# Side-chain swaps in a minibinder for a glutamate ligase domain

The target is a glutamate ligase domain-containing protein from *Latilactobacillus sakei*.

Target: MVDEAVLQRALGQVRLPGRFERLATEPLVVIDGAHNPDGIQQFVRSVQERYSDYDLTIVTGFLKDKAVAECLQLLTQLPANFILTTPINPDDRQLPVAELGALYTQITGQTAPEYPAIEAALKAANQSVRGPKPQVILVVGSFYLLKTVRQHFLN

Starting binder: SLEDEYQALVDDFVDGAPEPLRPFVRRELDALAEALKTVSSEEDAAELVSQVMRRIMNYAEKQEADLEQTSDLPESFIRKLHEAVARRLQ

This is the structural model for those sequences.
């Protein structure tokens, strides 16, 4: 029988796959499957705590049945370069990247690059060159983004 | 008891999971309960929990289950178990 105090501390340390997970180091890539406002708010806090001194690139895409406008309002609190894409979902539930882009412009008054294919979005994120700060690529908005992102870095 | 609360959380996880996953999820969480009886460090316990949840998510992907329905379940289970243990330690 494990000591309950040990178990409590252990439960506070559990790292779940696809939950603020560092996937690569050069470039530095963090993935998170957050897809609703509560999850996105937690993601934003984690970025602020861990990467406040980094140049942020956020690759994001959602399923259409999510509270996408609210999630984008939360995400765009971060001073980041946004790159918009589309999750691969077998039931065709993905929000088309053009619709995500329209919401992004409505919320921010700006446009962001749109890449329906996740691979192209990742290449664009990796090609970003910023000032002297270290850089992080953050992938967030759906668990359906994560399979393709993992496959990209396995090569 | 903590064991009773653990089993209630297992039932909730299983009931929330897509049907094809349910026998696998129950087996993994029951095995986790047994494995936690013999662990002595918080690092090892955290790794056991993480590995079980990784296996559940990998199985869900292999079965083409709804990943977003399924992905909320590990997080909910861990949070509720954490709260249950915290109440016992007051």
């Amino acid at each position: 029988m494990v000591d309950e105090a040990v178990l409590q501390r252990a439960l506070g340390q559990v790292r779940l796959p696809g939950r603020f997970e560092r996937l690569a180091t050069e470039p530095l890539v963090v993935i998170d499957g957050a897809h609703n406002p509560d999850g996105i708010q937690q993601f934003v806090r984690s970025v602020q705590e861990r990467y406040s001194d980094y140049d942020l690139t956020i690759v994001t895409g959602f399923l259409k049945d999510k509270a996408v406008a609210e999630c984008l309002q939360l995400l765009t609190q971060l001073p980041a370069n946004f790159i918009l894409t589309t999750p691969i979902n077998p039931d065709d539930r993905q929000l088309p990247v053009a619709e995500l882009g329209a919401l992004y412009t409505q919320i921010t008054g700006q446009t962001a690059p749109e890449y329906p294919a996740i691979e192209a979005a990742l290449k664009a994120a990796n090609q970003s060159v910023r000032g002297p700060k270290p850089q992080v690529i953050l992938v967030v908005g759906s668990f359906y983004l994560l399979k393709t992102v993992r496959q990209h870095f396995l090569n | 008891s903590l064991e009773d609360e653990y089993q209630a959380l297992v039932d909730d996880f299983v009931d929330g999971a897509p049907e094809p996953l349910r026998p696998f999820v129950r087996r993994e969480l029951d095995a986790l309960a047994e494995a936690l009886k013999t662990v002595s460090s918080e690092e090892d316990a955290a790794e056991l929990v993480s590995q079980v949840m990784r296996r559940i998510m990998n199985y869900a992907e292999k079965q083409e289950a709804d990943l977003e329905q399924t992905s909320d379940l590990p997080e909910s289970f861990i949070r509720k178990l954490h709260e249950a243990v915290a109440r016992r330690l007051q």

All structures and binding outcomes here are computed, not measured.

## Glutamate in place of Val49, glutamine of Arg88, isoleucine of Leu89

Binder Val49 (helix 3) touches target Val14. In helix 4, Arg88 salt-bridges target Glu4, and Leu89 meets target Glu4, Ala5 and Gln8. How do these swaps compare with the starting baseline?

Prediction: The design is predicted to bind worse and is dropped. Gln88 loses the salt bridge, Ile89 leaves target Ala5, and Glu49 puts charge against nonpolar target Val14. Each could contribute.

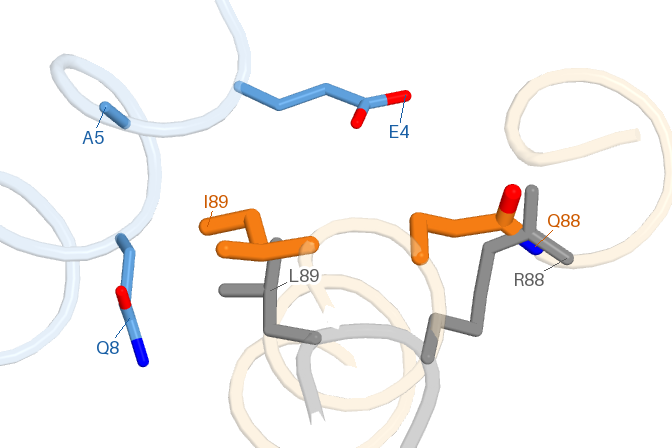
Isoleucine in place of Leu89 and glutamine of Arg88 near target Glu4, Ala5 and Gln8, with old side chains gray, new ones orange and target residues blue. Throughout, dashed lines are the polar contacts of just the one model drawn; the discussion ignores those that don't recur across predictions.

## Lysine in place of Leu36, proline of Ser50, methionine of Ala65

Binder Ser50 (helix 3) hydrogen-bonds to target Arg15's backbone. Leu36 (helix 2) and loop residue Ala65 only graze the target. What follows?

Prediction: The predicted effect is strongly negative, with no reliable placement on the target. Proline lacks serine's hydroxyl and may distort the helix.

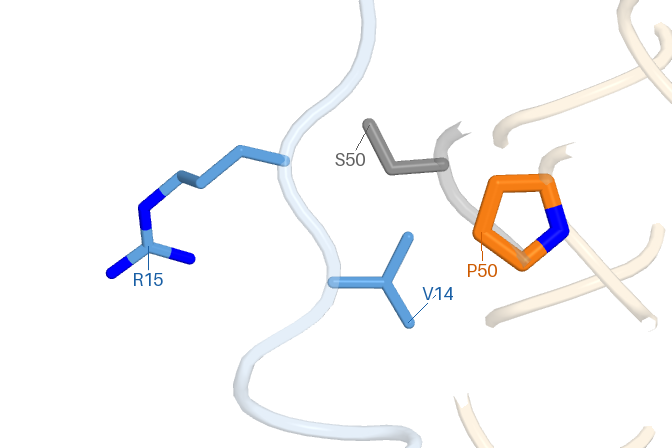
Proline in place of Ser50 near target Val14 and Arg15.

## Lysine in place of Leu2, asparagine of Glu42, aspartate of Ser50

Binder Leu2 (helix 1) touches target Glu4, Glu42 (helix 3) bonds to target Arg9 and Gln13, and Ser50 holds the target backbone. Does redistributing charge help?

Prediction: This design is far inferior by the score, and its placement is uncertain. Removing Glu42's salt-bridging charge or Ser50's hydroxyl may be responsible.

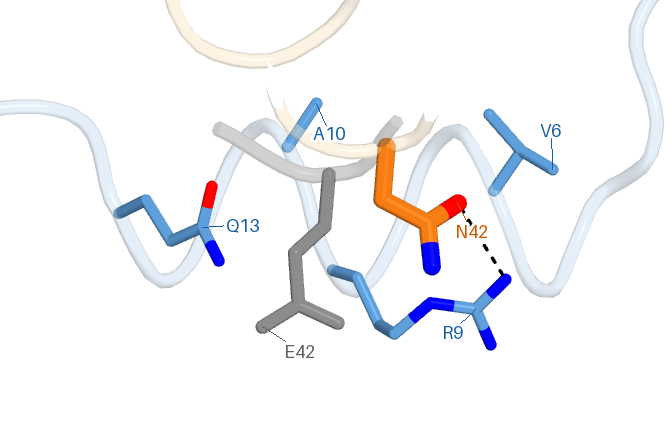
Asparagine in place of Glu42 near target Arg9 and Gln13.

## Phenylalanine in place of Met53, tryptophan of Ser71, histidine of Leu89

Binder Met53 (helix 3) meets target Leu16, Ser71 (helix 4) meets target Phe143, and Leu89 lies along the target's first helix. What do rings do here?

Prediction: The predicted effect is negative. Trp71 additionally reaches target Gly18, Arg19 and His35, while His89 trades some packing for a hydrogen bond to target Glu4. These contacts do not clearly explain the decline.

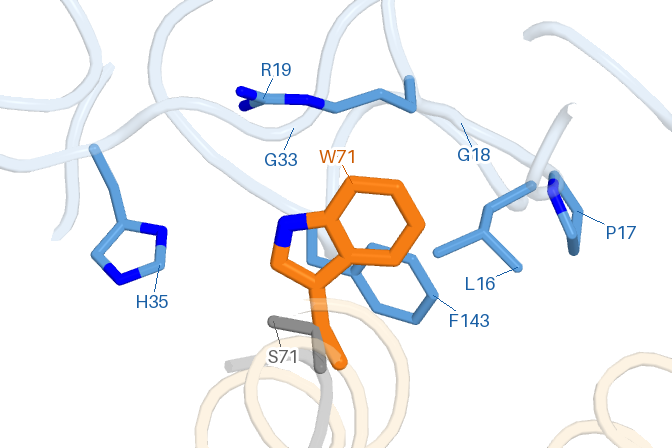
Tryptophan in place of Ser71 near target Arg19, His35 and Phe143.

## Phenylalanine in place of Ala45 and Leu67, proline of Glu75

Binder Ala45 (helix 3) grazes target Ala10. In helix 4, Leu67 rests against target Tyr144 and Glu75 salt-bridges target Arg19. How does this combination fare?

Prediction: It is predicted to bind much worse, without a dependable pose. Pro75 removes the charge and may disrupt helix 4.

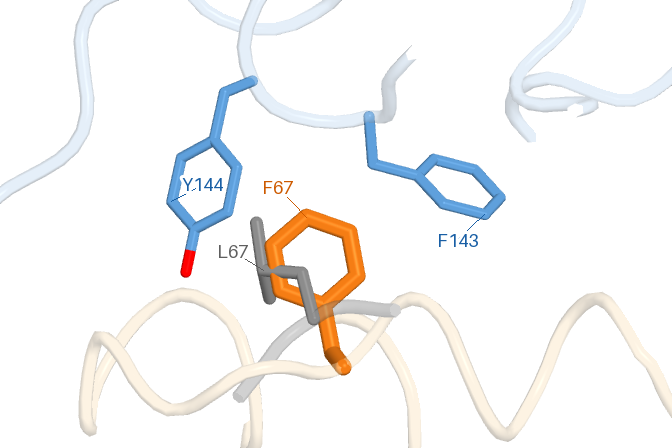
Phenylalanine in place of Leu67 near target Phe143 and Tyr144.

## Leucine in place of Arg54, phenylalanine of Leu67, lysine of Glu75

Binder Arg54 (helix 3), Leu67 and Glu75 contact target Pro17, Tyr144 and Arg19, respectively. What is the effect?

Prediction: The design is far inferior by the score. Leu54 and Phe67 still contact the target, but Lys75 cannot pair with target Arg19, making charge reversal a likely cause.

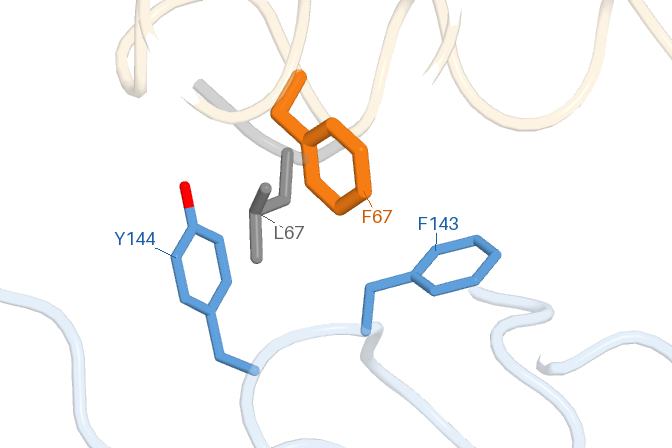
Phenylalanine in place of Leu67 beside target Phe143 and Tyr144.

## Proline in place of Glu3, threonine of Ser50, isoleucine of Glu68

Binder Glu3 (helix 1) grazes target Met1, and Ser50 bonds to target Arg15. Glu68 (helix 4) salt-bridges target Lys66 and hydrogen-bonds to target Ser142 and the Phe143 backbone. Will less polar residues suit?

Prediction: Predicted binding is much worse. Ile68 lies against target aromatic rings but loses the polar bonds, and Thr50 misses serine's bond. Both losses plausibly matter.

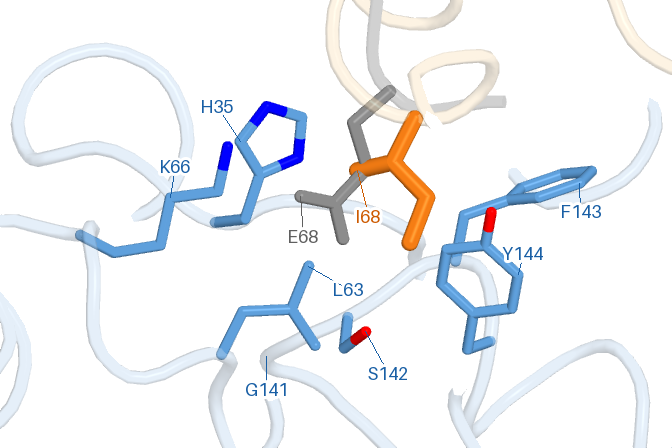
Isoleucine in place of Glu68 near target Lys66, Ser142 and Phe143.

## Isoleucine in place of Leu36, arginine of Glu68, proline of Asp72

Binder Leu36 skims target Val2 and Leu7, while Glu68 and Asp72 (helix 4) pair with target Lys66 and Arg19. What happens?

Prediction: The predicted effect is strongly negative, and no trustworthy complex emerges. Removing both acids probably hurts, and proline may also bend the helix.

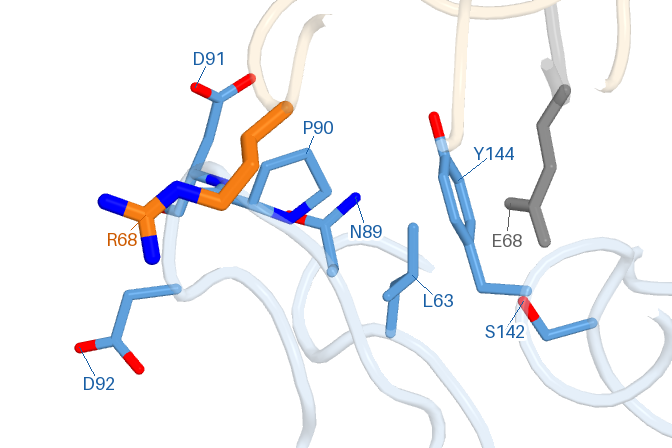
Arginine in place of Glu68, overlaid on the baseline pose near target Leu63, Ser142 and Tyr144.

## Glutamine in place of Leu36, leucine of Lys37 and Arg54

Binder Leu36 and Lys37 (helix 2) lightly touch the target's N-terminal end, and Arg54 meets target Pro17. Do these positions matter?

Prediction: The design is predicted to bind much worse. Local contacts change little and explain little, although binder Ser50 loses its hydrogen bond.

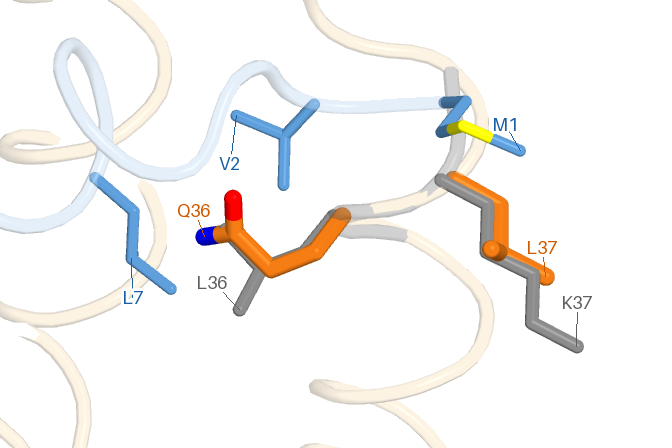
Glutamine in place of Leu36 and leucine of Lys37 near target Met1, Val2 and Leu7, with the old binder overlaid on the new pose.

## Threonine in place of Val49, tyrosine of His82, leucine of Ala86

Binder Val49 touches target Val14. In helix 4, His82 meets target Gln8 and Leu11, and Ala86 grazes that glutamine. Better, worse or unchanged?

Prediction: The predicted effect is about neutral, so the starting binder remains the baseline. Thr49 and Tyr82 keep the same partners, which may explain the tolerance.

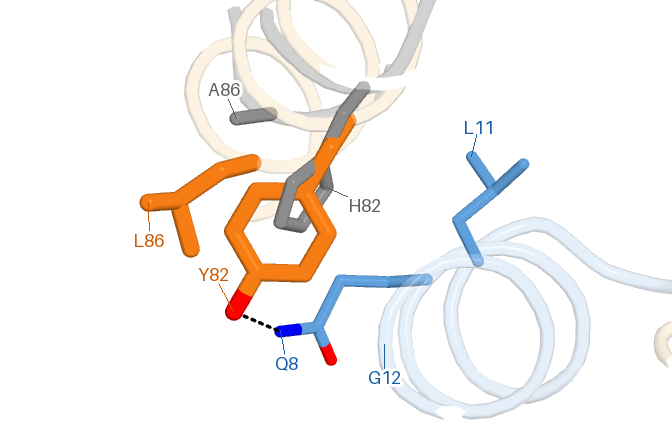
Tyrosine in place of His82 and leucine of Ala86 near target Gln8 and Leu11.

## Leucine in place of Ala33, lysine of Ala45, methionine of Val49

Binder Ala33 (helix 2) has no lasting target contact, Ala45 grazes target Ala10, and Val49 meets only target Val14. What do longer side chains bring?

Prediction: This design is predicted to bind better, and all three swaps enter the baseline. Met49 spans target Leu7, Ala10, Leu11 and Val14, Lys45 reaches target Val6 and Leu7, and Leu33 stays off the interface. Fuller nonpolar packing probably helps, though no swap is tested alone.

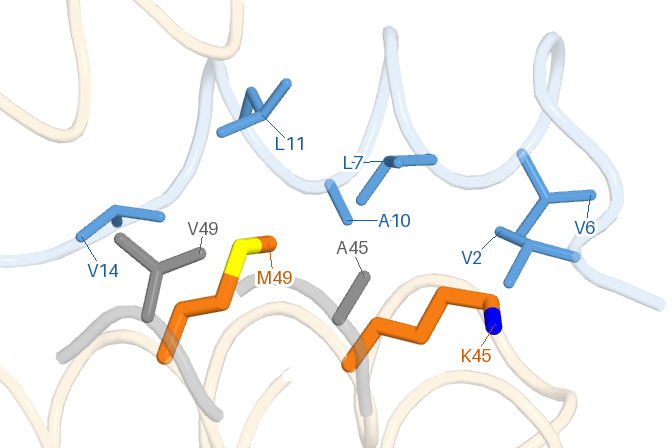
Methionine in place of Val49 and lysine of Ala45 near target Val6, Leu7, Ala10, Leu11 and Val14.

## Phenylalanine in place of Tyr6 and Met53, serine of Ile78

Binder Tyr6 (helix 1) now hydrogen-bonds to target Glu4, and Met53 skims target Leu16. Ile78 (helix 4) covers target Leu11, Val14 and Leu16. How do the swaps compare?

Prediction: The design is far inferior by the score. Phe53 meets target Leu16, but Phe6 and Ser78 disengage. Uncovering the hydrophobic patch is a likely cost.

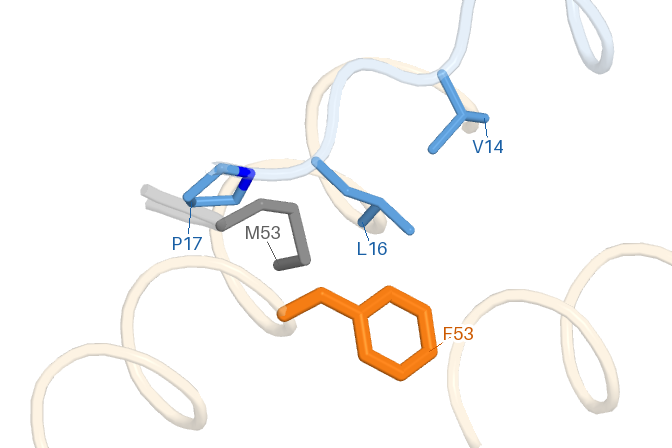
Phenylalanine in place of Met53 near target Val14, Leu16 and Pro17.

## Glutamine in place of Glu61, aspartate of Glu64, valine of Ile78

Binder Glu61 (helix 3) bonds to target Lys147 and Arg150, loop residue Glu64 grazes that lysine, and Ile78 covers the hydrophobic patch. What do conservative swaps do?

Prediction: The predicted effect is strongly negative. Gln61 and Asp64 lose steady contact, and Val78 scarcely reaches the patch. Both charge and reach may matter.

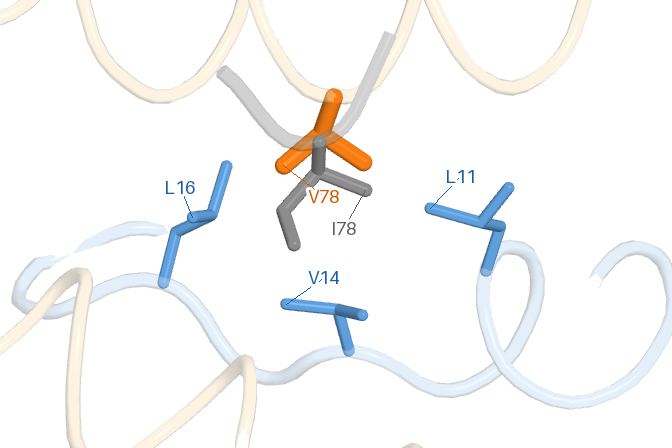
Valine in place of Ile78 near target Leu11, Val14 and Leu16.

## Glutamine in place of Arg54 and Leu89, methionine of Leu81

Binder Arg54 sits near the like-charged target Arg15. Leu81 (helix 4) touches target Leu11, and Leu89 touches target Glu4 and Gln8. What is the net result?

Prediction: Binding is predicted to be much worse. Gln54 removes the like charge and Met81 keeps its partner, but Gln89 makes only faint contact, possibly loosening the helix's end.

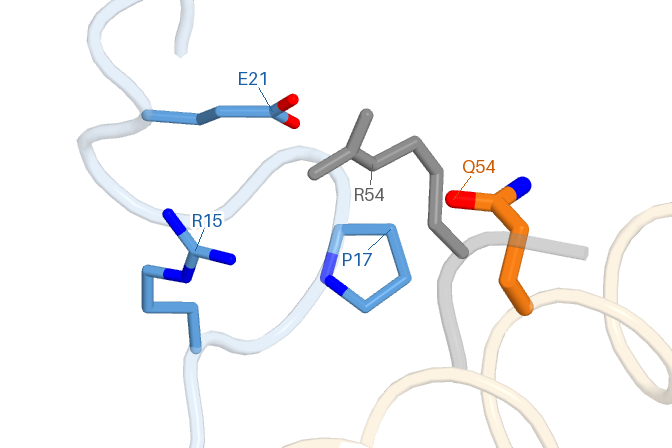
Glutamine in place of Arg54 near target Arg15 and Pro17.

## Glutamine in place of Glu42 and Leu67, asparagine of Asp66

Binder Glu42 salt-bridges target Arg9, loop residue Asp66 skims target Tyr144, and Leu67 lies against target Phe143 and Tyr144. How do amides fare?

Prediction: The design is far inferior by the score and cannot be placed reliably. Losing Glu42's charge or Leu67's nonpolar surface could explain it.

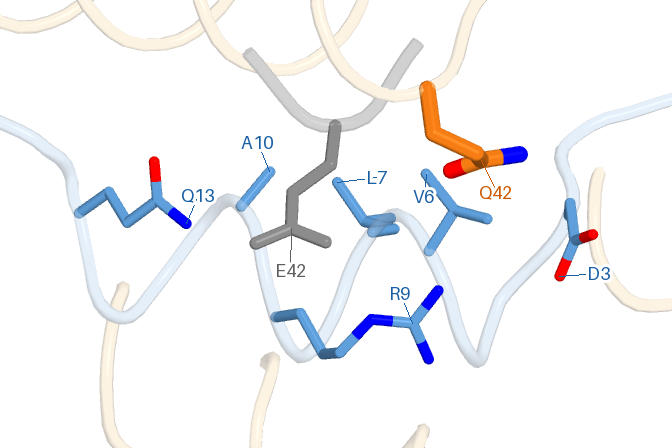
Glutamine in place of Glu42, overlaid on the baseline pose near target Arg9 and Gln13.

## Glutamate in place of Leu36, isoleucine of Ser50, leucine of Glu61

Binder Leu36 touches target Leu7, Ser50 bonds to target Arg15, and Glu61 pairs with target Arg150. What if their polarity is inverted?

Prediction: The predicted effect is strongly negative, leaving the pose uncertain. Each new side chain seems ill matched to its predecessor's partner.

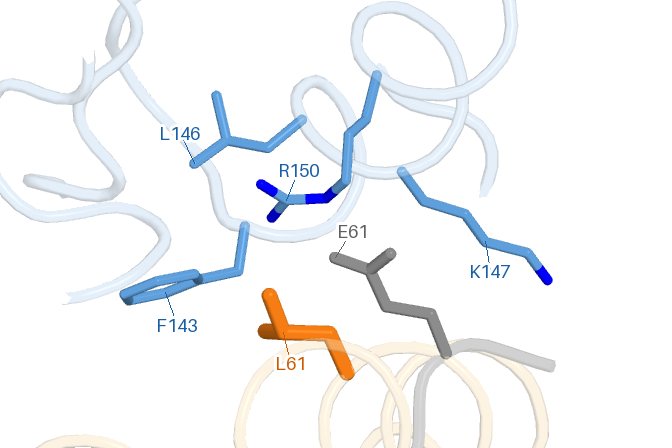
Leucine in place of Glu61, overlaid on the baseline pose near target Lys147 and Arg150.

## Glutamine in place of Arg54, Pro74 and His82

Binder Arg54 neighbors target Arg15, while Pro74 and His82 (helix 4) touch target Pro17 and Leu11. What does glutamine do at all three?

Prediction: The design is superior by the score and becomes the baseline. Gln54 meets target Pro17, Gln82 hydrogen-bonds to target Leu11's backbone, and Gln74 makes little contact. Less repulsion, the new bond or a more regular helix may help. Gln54 also appears in a far inferior design, so it guarantees nothing.

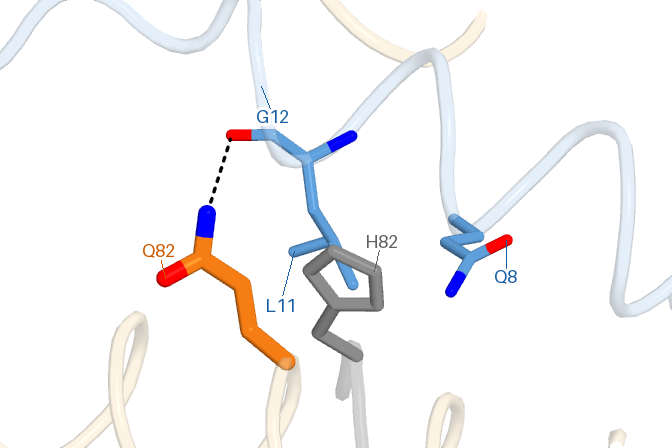
Glutamine in place of His82 near target Gln8, Leu11 and Gly12.

## Alanine in place of Thr38, proline of Glu43 and Leu67

Binder Thr38 (helix 2) lacks steady target contact, and Glu43 (helix 3) grazes target Gln13. Leu67 touches target Tyr144 and bonds to it through its own backbone. How do prolines fare here?

Prediction: Predicted binding is about unchanged, and the baseline stays. Pro67 loses the hydrogen bond but lies against target Phe143 and Tyr144. Both prolines sit near helix starts, where they are probably easier to accommodate.

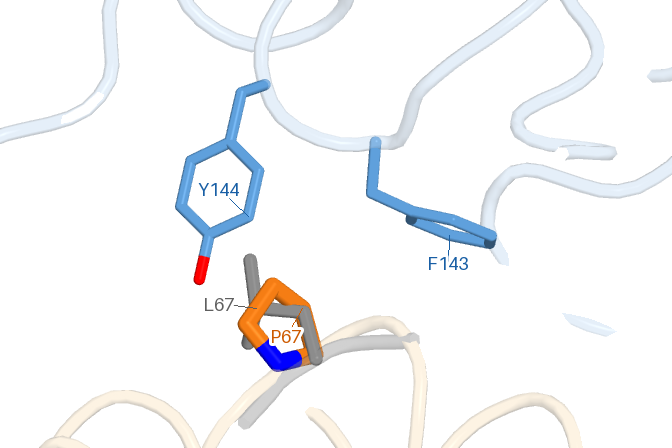
Proline in place of Leu67 near target Phe143 and Tyr144.

## The resulting binder

The best design carries Leu33, Lys45, Met49, Gln54, Gln74 and Gln82, and is predicted to bind much better than the start.

Sequence: SLEDEYQALVDDFVDGAPEPLRPFVRRELDALLEALKTVSSEEDKAELMSQVMQRIMNYAEKQEADLEQTSDLQESFIRKLQEAVARRLQ

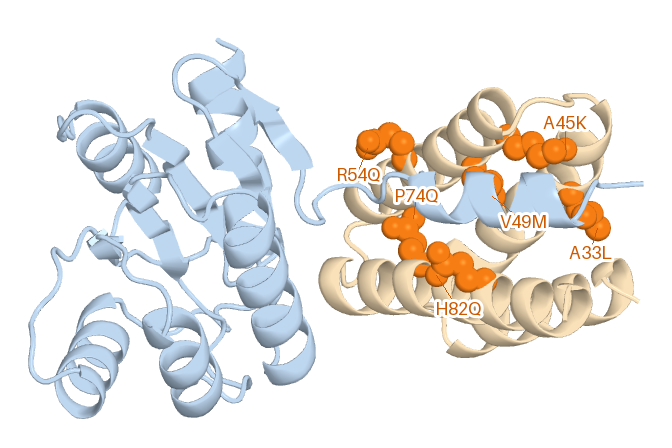
The final complex, with the target pale blue, the binder pale orange and the changed side chains as orange spheres.

## What this target wants

Because swaps come in groups, individual preferences are inferences. The predictions favor generous nonpolar coverage of target Leu7, Leu11, Val14 and Leu16, supplied by binder Met49, Met53, Ile78, Leu81 and Val85. They also favor keeping binder Leu36 and Leu89, with leucine or proline at 67 against target Tyr144.

Around this core, they favor binder acids at 42, 68, 72 and 75, facing target Arg9, Lys66 and, for the last two, Arg19. Binder Ser50 appears worth keeping for its bond to target Arg15's backbone, since every design replacing it is predicted to bind much worse.

The predictions disfavor removing or reversing those charges, shrinking binder Ile78, and introducing proline at binder positions 50, 72 or 75. Extra bulk alone is no assurance of better predicted binding.